User: Which surface of probable dihydroneopterin aldolase 3 from Arabidopsis thaliana does this 63-residue minibinder cover?

Target: MHSSLKTMAPAKLERLCVLSFFLFCATVFGTESLESLPEDKLILRGLKFYGFHGVLPEERELGGLFIVDINLWLSLKKAIESDNLADTVSFADTFRLVKKIVEGPPRNLYETVADDIASEMLETFPKINVIRVKFGKPNPSLVNSTVDFLGAELFRKRNH

Starting binder: MSEPFRELSATFRAFIDALENPGRRGELRDLGERVIAKIDENPDIILGDARNLAAAVVARLAQ

Predicted complex (target, then binder):
């Protein structure tokens, strides 16, 4: 019985090993792939505010137009079932929070403004699991622009 | 910072303060036109966002 396995051609044994490994990988990763759908999200895109963020005197004294994009990942299941604003995150509340930060005290770095938005959003809205914030200047005039956008994009997840 | 930049900055700050204060609405057109003029006097500095804001406000008030 053991001698017939040992007389097997090396190419046949190698094929069996590859098939076994392939079947294992397909089972483990394939199952996880099929069940791991992305979480639902709310989208705020193209929010525009005039602000004074930056380190250059022109930025601090004359300001500029800033654009904010936000994705909020949370379960929308309860809100869909209830059709109740209390079961989601209000776009009006999120807009007011972003406006307060961008039109508030100036920061030196765009990264810092993006982090201020993300941190305040996670603190204010417990339902949010993950936030993406993109913050910067469209068509920045201060860089003699051939640049369409200059900014920062960050992701923050809730840590418990 | 140069004196022309300092004068522009002061004028622009007055314009922003008037924009944020409904009681100062009557000053907006004059302040906006002064901002545009001071920016146009400084061709070596590209201040597009500030000029665009002032121009949009002045255009709206001219109607």
């Amino acid at each position: 019985m053991h001698s017939s396995l040992k007389t097997m051609a090396p190419a046949k044994l190698e094929r069996l090993c590859v098939l076994s490994f392939f079947l294992f990988c397909a089972t483990v990763f394939g199952t996880e792939s099929l069940e791991s759908l992305p979480e639902d999200k709310l989208i705020l895109r193209g929010l525009k505010f005039y602000g004074f963020h930056g380190v250059l005197p022109e930025e601090r004294e004359l300001g500029g137009l800033f654009i904010v994009d936000i994705n909020l990942w949370l379960s929308l299941k309860k809100a869909i079932e209830s059709d109740n604003l209390a079961d989601t995150v209000s776009f009006a509340d999120t807009f007011r929070l972003v406006k307060k930060i961008v039109e508030g005290p100036p920061r030196n770095l765009y990264e810092t403004v993006a982090d201020d938005i993300a941190s305040e959003m996670l603190e204010t809205f417990p339902k949010i699991n993950v936030i993406r914030v993109k913050f910067g200047k469209p068509n920045p005039s201060l860089v003699n622009s051939t640049v369409d956008f200059l900014g920062a994009e960050l992701f923050r997840k809730r840590n418990h | 910072m140069s004196e022309p930049f300092r004068e522009l900055s002061a004028t622009f700050r007055a314009f922003i303060d008037a924009l944020e204060n409904p009681g100062r609405r009557g000053e907006l057109r004059d302040l906006g036109e002064r901002v545009i003029a001071k920016i146009d006097e400084n061709p070596d500095i590209i201040l597009g966002d500030a000029r665009n804001l002032a121009a949009a406000v002045v255009a709206r008030l001219a109607q």

Model: It covers a target helix carrying P57, E58, E61 and L62, the strand residues Y50, G64 and L65, and loop residues including F52 and S141. Binder helix 1 lays F5, L8, S9, F12 and R13 across the target's helix and aromatic rings. A binder loop supplies I46 and L47, and helix 3 brings D49, A50 and L53 to the strands. All structures and effects here come from computation, not from laboratory measurement.

User: What do F5L and S9V do together?

Model: This variant is predicted to impair binding. Binder F5 originally rests against target P57, E58, E61 and L62, and S9 against E61; after the edits, the binder has no reliable placement. Leucine may cover that patch less well than a broad ring, but the pair does not separate the two effects.

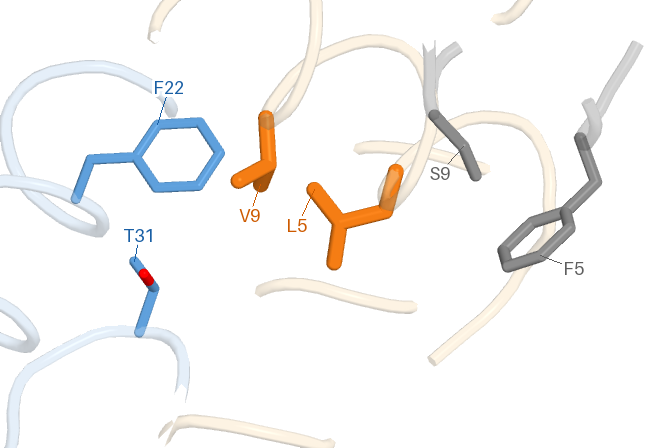
F5L and S9V near target F22 and T31, with the old binder overlaid on the new pose, old side chains gray, new ones orange and target residues blue. In every panel, a dashed line is a polar contact in that particular model; the text counts only contacts that most of the models share.

User: And S9V with I16R?

Model: The pair is predicted to improve binding slightly and becomes the running best. Binder V9 touches target E61 as serine does, and R16, like isoleucine, only grazes target F52. Binder M1 and F5 lose contact with target P57 and L62, respectively, so the contacts do not explain the gain.

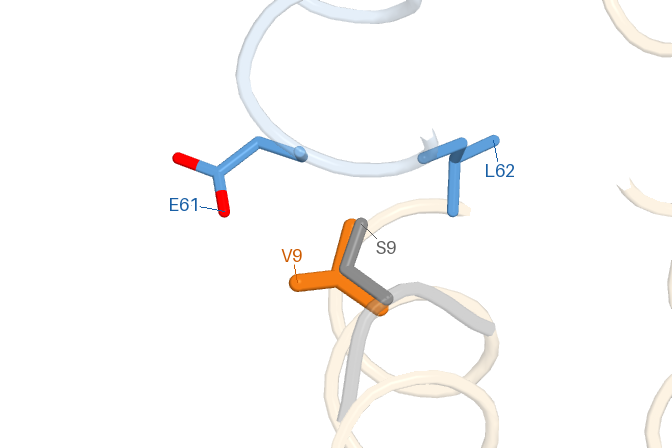
S9V beside target E61 and L62.

User: What about I46P in the binder's loop?

Model: Predicted binding is essentially unchanged, so isoleucine stays. Proline keeps the contact with target S141, adds a backbone hydrogen bond to it and reaches target L142, all without a net benefit.

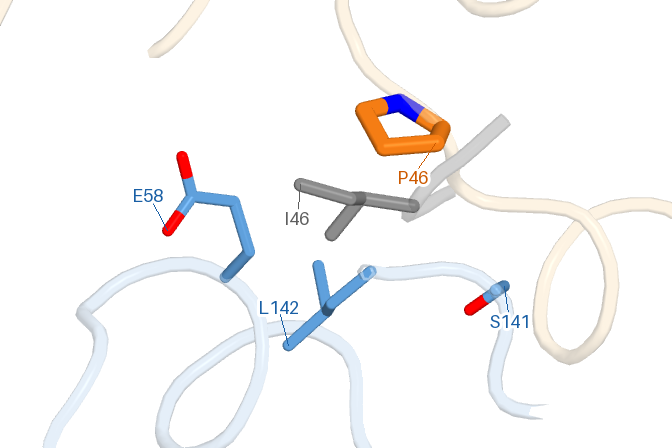
I46P with target E58, S141 and L142.

User: How does D49N fare?

Model: It is predicted to impair binding severely. In binder helix 3, D49 lies against target G64 and hydrogen-bonds to the backbone of L65, whereas the asparagine variant cannot be placed with confidence. Asparagine is similar in size but trades a charged oxygen for a hydrogen-bond donor, which suggests that the carboxylate matters.

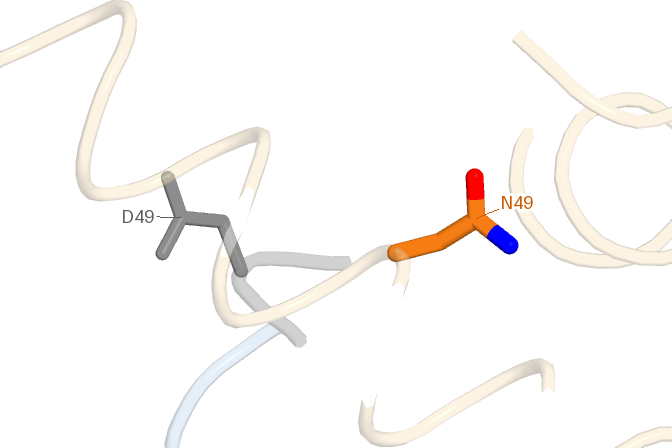
D49N, with the old binder overlaid on the new pose.

User: What happens with I45E and I46F?

Model: Together they are predicted to impair binding greatly. In the running best, binder I45 skims target V143 and I46 meets S141. The variant has no dependable pose, so it is unclear whether the added charge, the bulky ring or both are responsible.

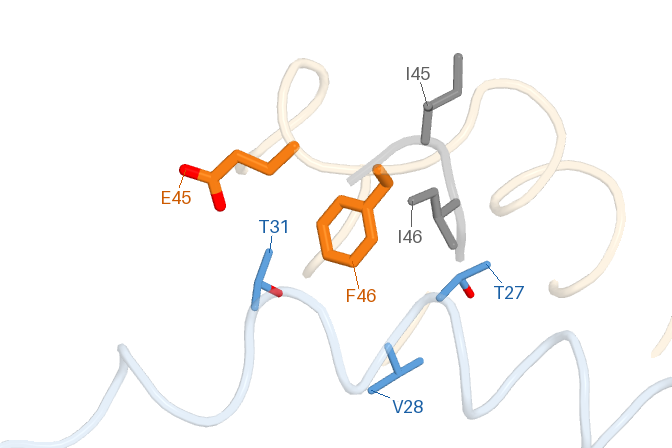
I45E and I46F near target T27, V28 and T31, with the old binder overlaid on the new pose.

User: And I45T alone?

Model: Predicted binding holds level, and the edit is not kept. In place of isoleucine's faint contact with target V143, threonine touches and hydrogen-bonds to S141. Binder L47 meanwhile loses target E58, which may offset the new bonds.

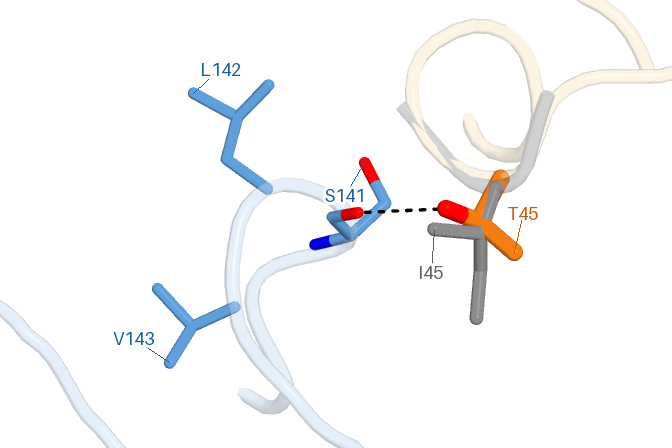
I45T with target S141, L142 and V143.

User: What does L47N do?

Model: L47N is predicted to improve binding and joins the running best. Leucine in this loop position leans on target E58 and L62. Asparagine still touches L62 and hydrogen-bonds to the backbone of E58 and G63, while binder F5 regains target L62. A polar side chain plausibly suits this stretch of accessible backbone better than a hydrocarbon does.

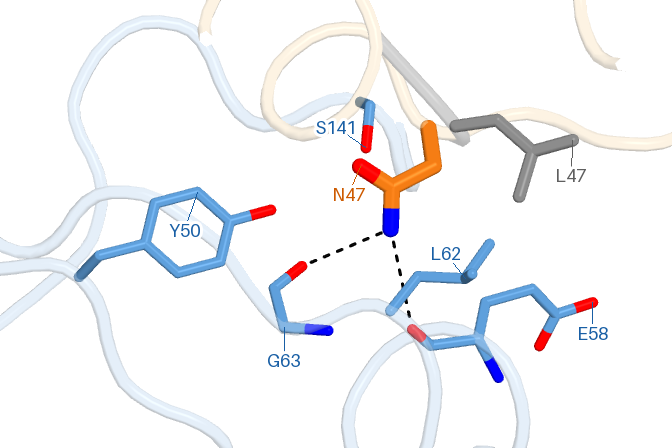
L47N among target Y50, E58, L62, G63 and S141.

User: What about N52D?

Model: The variant is predicted to impair binding, although neither residue at this helix 3 position contacts the target steadily. The binder shifts: its V9, R13 and R16 pick up target L62, E61 and the R60 backbone, while its F5, F12 and I46 lose target P57, Y50 and S141, respectively. The added charge seems to act indirectly.

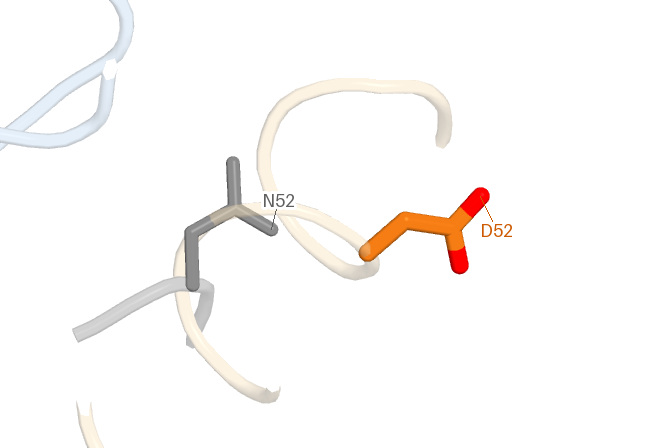
N52D, with the old binder superimposed on the new pose.

User: How do F12Y and I46D compare with the running best?

Model: They are predicted to impair binding slightly. Binder F12 nestles among target Y50, F52 and L62; tyrosine keeps L62 and hydrogen-bonds to Y50 and the L62 backbone, but loses F52. Binder D46 hydrogen-bonds to target S141, which isoleucine only touches, and reaches E58 and L142. Elsewhere, binder R16 gains target Y50, but F5 and N47 lose L62, and N47 loses its bond to E58. The new polar contacts may not repay the lost packing, though neither edit can be singled out.

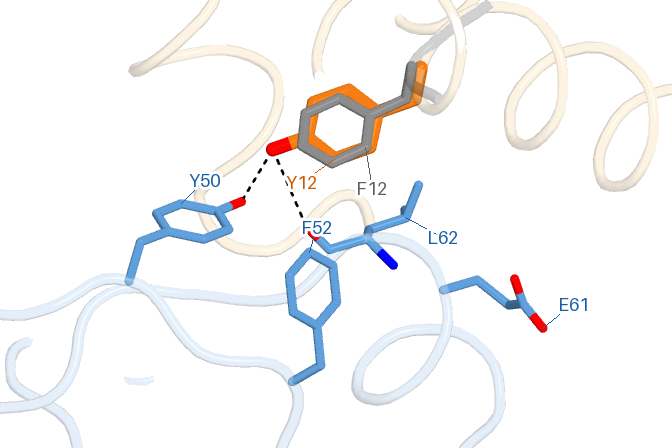
F12Y with target Y50, F52, E61 and L62.

User: And F5Y with D49L?

Model: This combination is predicted to impair binding severely. No trustworthy arrangement replaces the one in which binder F5 covers the target helix and D49 bonds to the target's L65 backbone. The D49N result casts suspicion on D49L, but this variant cannot settle that.

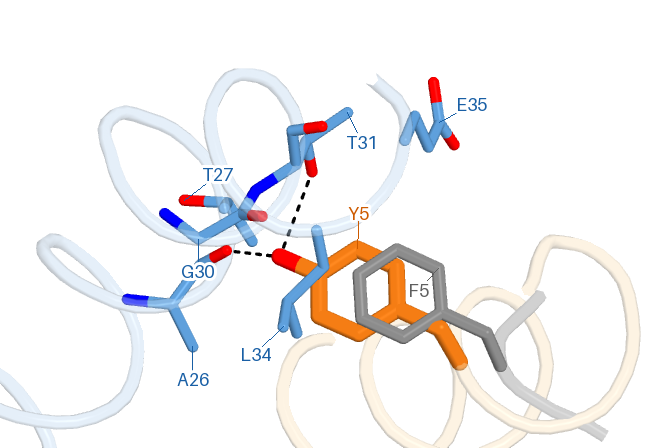
F5Y near target T27, T31, L34 and E35, with the old binder overlaid on the new pose.

User: What does I46P do now that N47 is present?

Model: Here it is predicted to improve binding, and it is carried forward. Position 46 moves from target S141 to E58, binder V9 gains target L62, and D49 adds a backbone-to-backbone hydrogen bond with target G63. Binder F5 and N47 lose L62, and N47 loses its bond to E58. Proline restricts the backbone and may favor a loop shape that only helps once L47 is replaced.

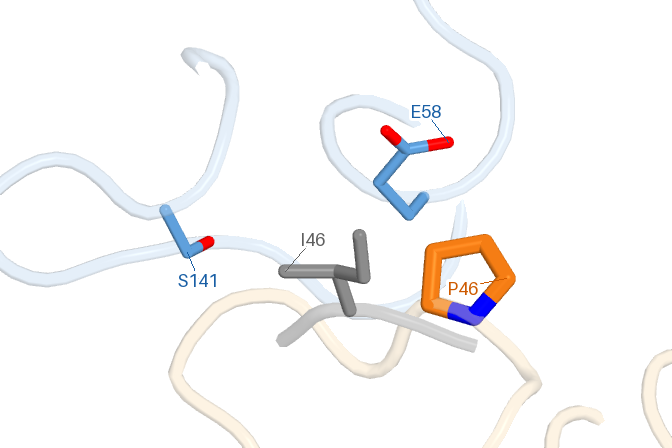
I46P with target E58 and S141.

User: What about D49S?

Model: Serine is predicted to impair binding. It preserves aspartate's contacts with target Y50 and G64 and the backbone bond with G63, but loses the bond to the L65 backbone, perhaps because it is too short. Binder A50 also loses its bond to target Y50, F12 loses F52 and V9 loses L62. New contacts from binder F5 to E61 and from A50 to L62 apparently do not compensate.

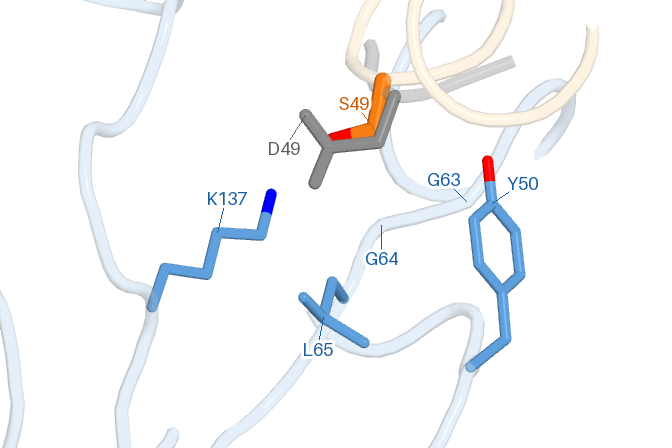
D49S with target Y50, G63, G64, L65 and K137.

User: And F5Y by itself?

Model: It leaves predicted binding about the same, so F5 stays. Phenylalanine here touches target P57 and E58. Tyrosine keeps E58 and hydrogen-bonds to both backbones and to E61. Those bonds may merely repay the cost of taking the hydroxyl out of water.

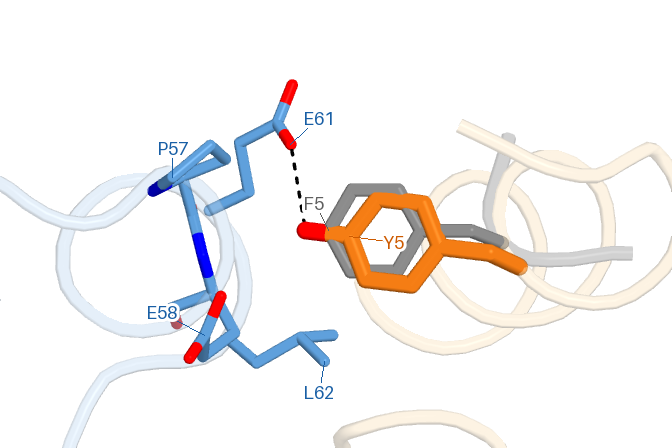
F5Y with target P57, E58, E61 and L62.

User: How does A50W fare?

Model: A50W is predicted to impair binding greatly. Binder A50 hydrogen-bonds through its backbone to target Y50, and with tryptophan no convincing complex emerges. Helix 3 probably approaches the target too closely here to fit so large a ring.

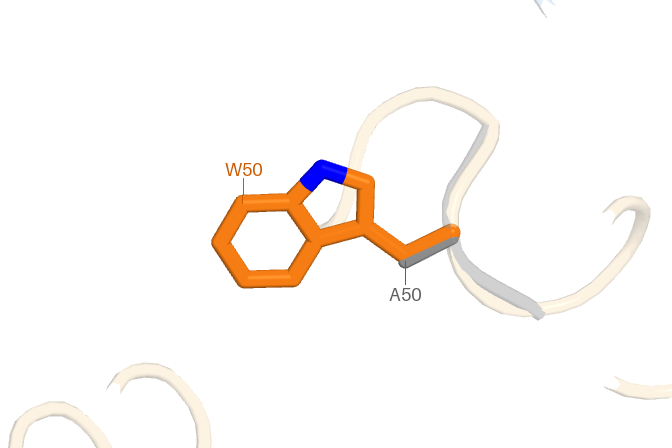
A50W, with the old binder overlaid on the new pose.

User: And D49L by itself?

Model: Even alone, it is predicted to impair binding severely. Aspartate engages target Y50, G63, G64 and L65, whereas the leucine variant's placement is uncertain. Leucine's side chain cannot hydrogen-bond to the L65 backbone, and this edit could suffice to explain the result of its pairing with F5Y.

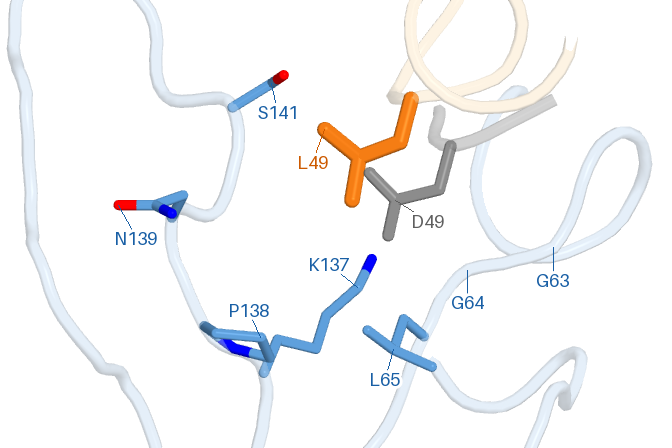
D49L near target G63, G64, L65, K137 and S141.

User: What does N47S do?

Model: It is predicted to improve binding slightly and enters the running best. With P46 present, binder N47 only brushes target L62, and serine lightly touches L62 and S141. Binder F5 gains target E61 and L62, and P46 gains L142, while V9 loses L62 and D49 loses its backbone bond with G63. The smaller polar residue may help by letting its neighbors settle.

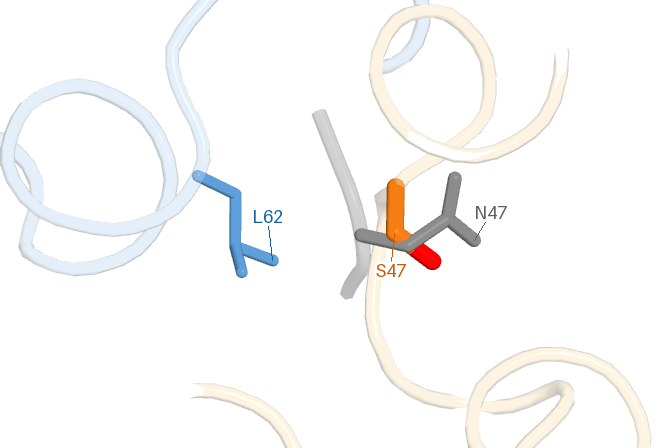
N47S beside target L62.

User: What about F12M?

Model: Methionine is predicted to impair binding. It retains phenylalanine's contacts with target Y50 and L62 but loses F52. Binder F5 also loses target E61, while P46 gains S141. A flexible chain probably fills this aromatic patch less well than a flat ring.

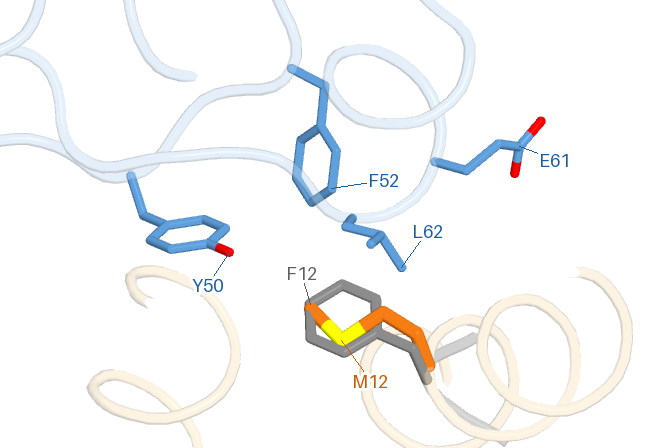
F12M with target Y50, F52, E61 and L62.

User: Which design ranks highest overall?

Model: The one carrying S9V, I16R, I46P and L47S. It is predicted to improve binding greatly over the start, with moderate confidence in the modelled interface.

Final binder: MSEPFRELVATFRAFRDALENPGRRGELRDLGERVIAKIDENPDIPSGDARNLAAAVVARLAQ

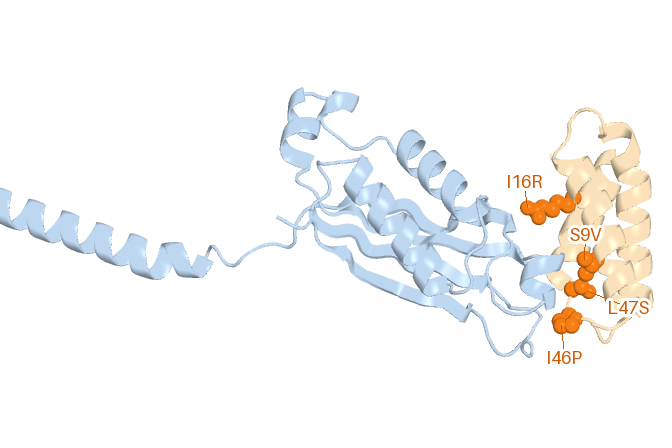
The whole final complex, with the target pale blue, the binder pale orange and side chains that differ from the start as orange spheres.

User: What does this target want from a binder?

Model: In helix 3, the predictions favor aspartate at binder position 49, bonded to the target's L65 backbone, and a small A50 that, with L53, meets target Y50. In helix 1, they favor F12 against target Y50, F52 and L62, and an aromatic ring, phenylalanine or tyrosine, at position 5 over the target helix. Binder L8 supports these at target L62, and R13 forms a salt bridge with E61. Binder V9 and R16, at target E61 and F52, are favored slightly as a pair. In the loop, the preference is for a small polar residue at 47 and, in its company, proline at 46.

The predictions argue against asparagine, serine or leucine at 49, tryptophan at 50, methionine at 12, aspartate at 52, and I45E combined with I46F. They also give little reason to add hydrogen bonds for their own sake, since those from binder T45 and Y5 leave predicted binding about where it is.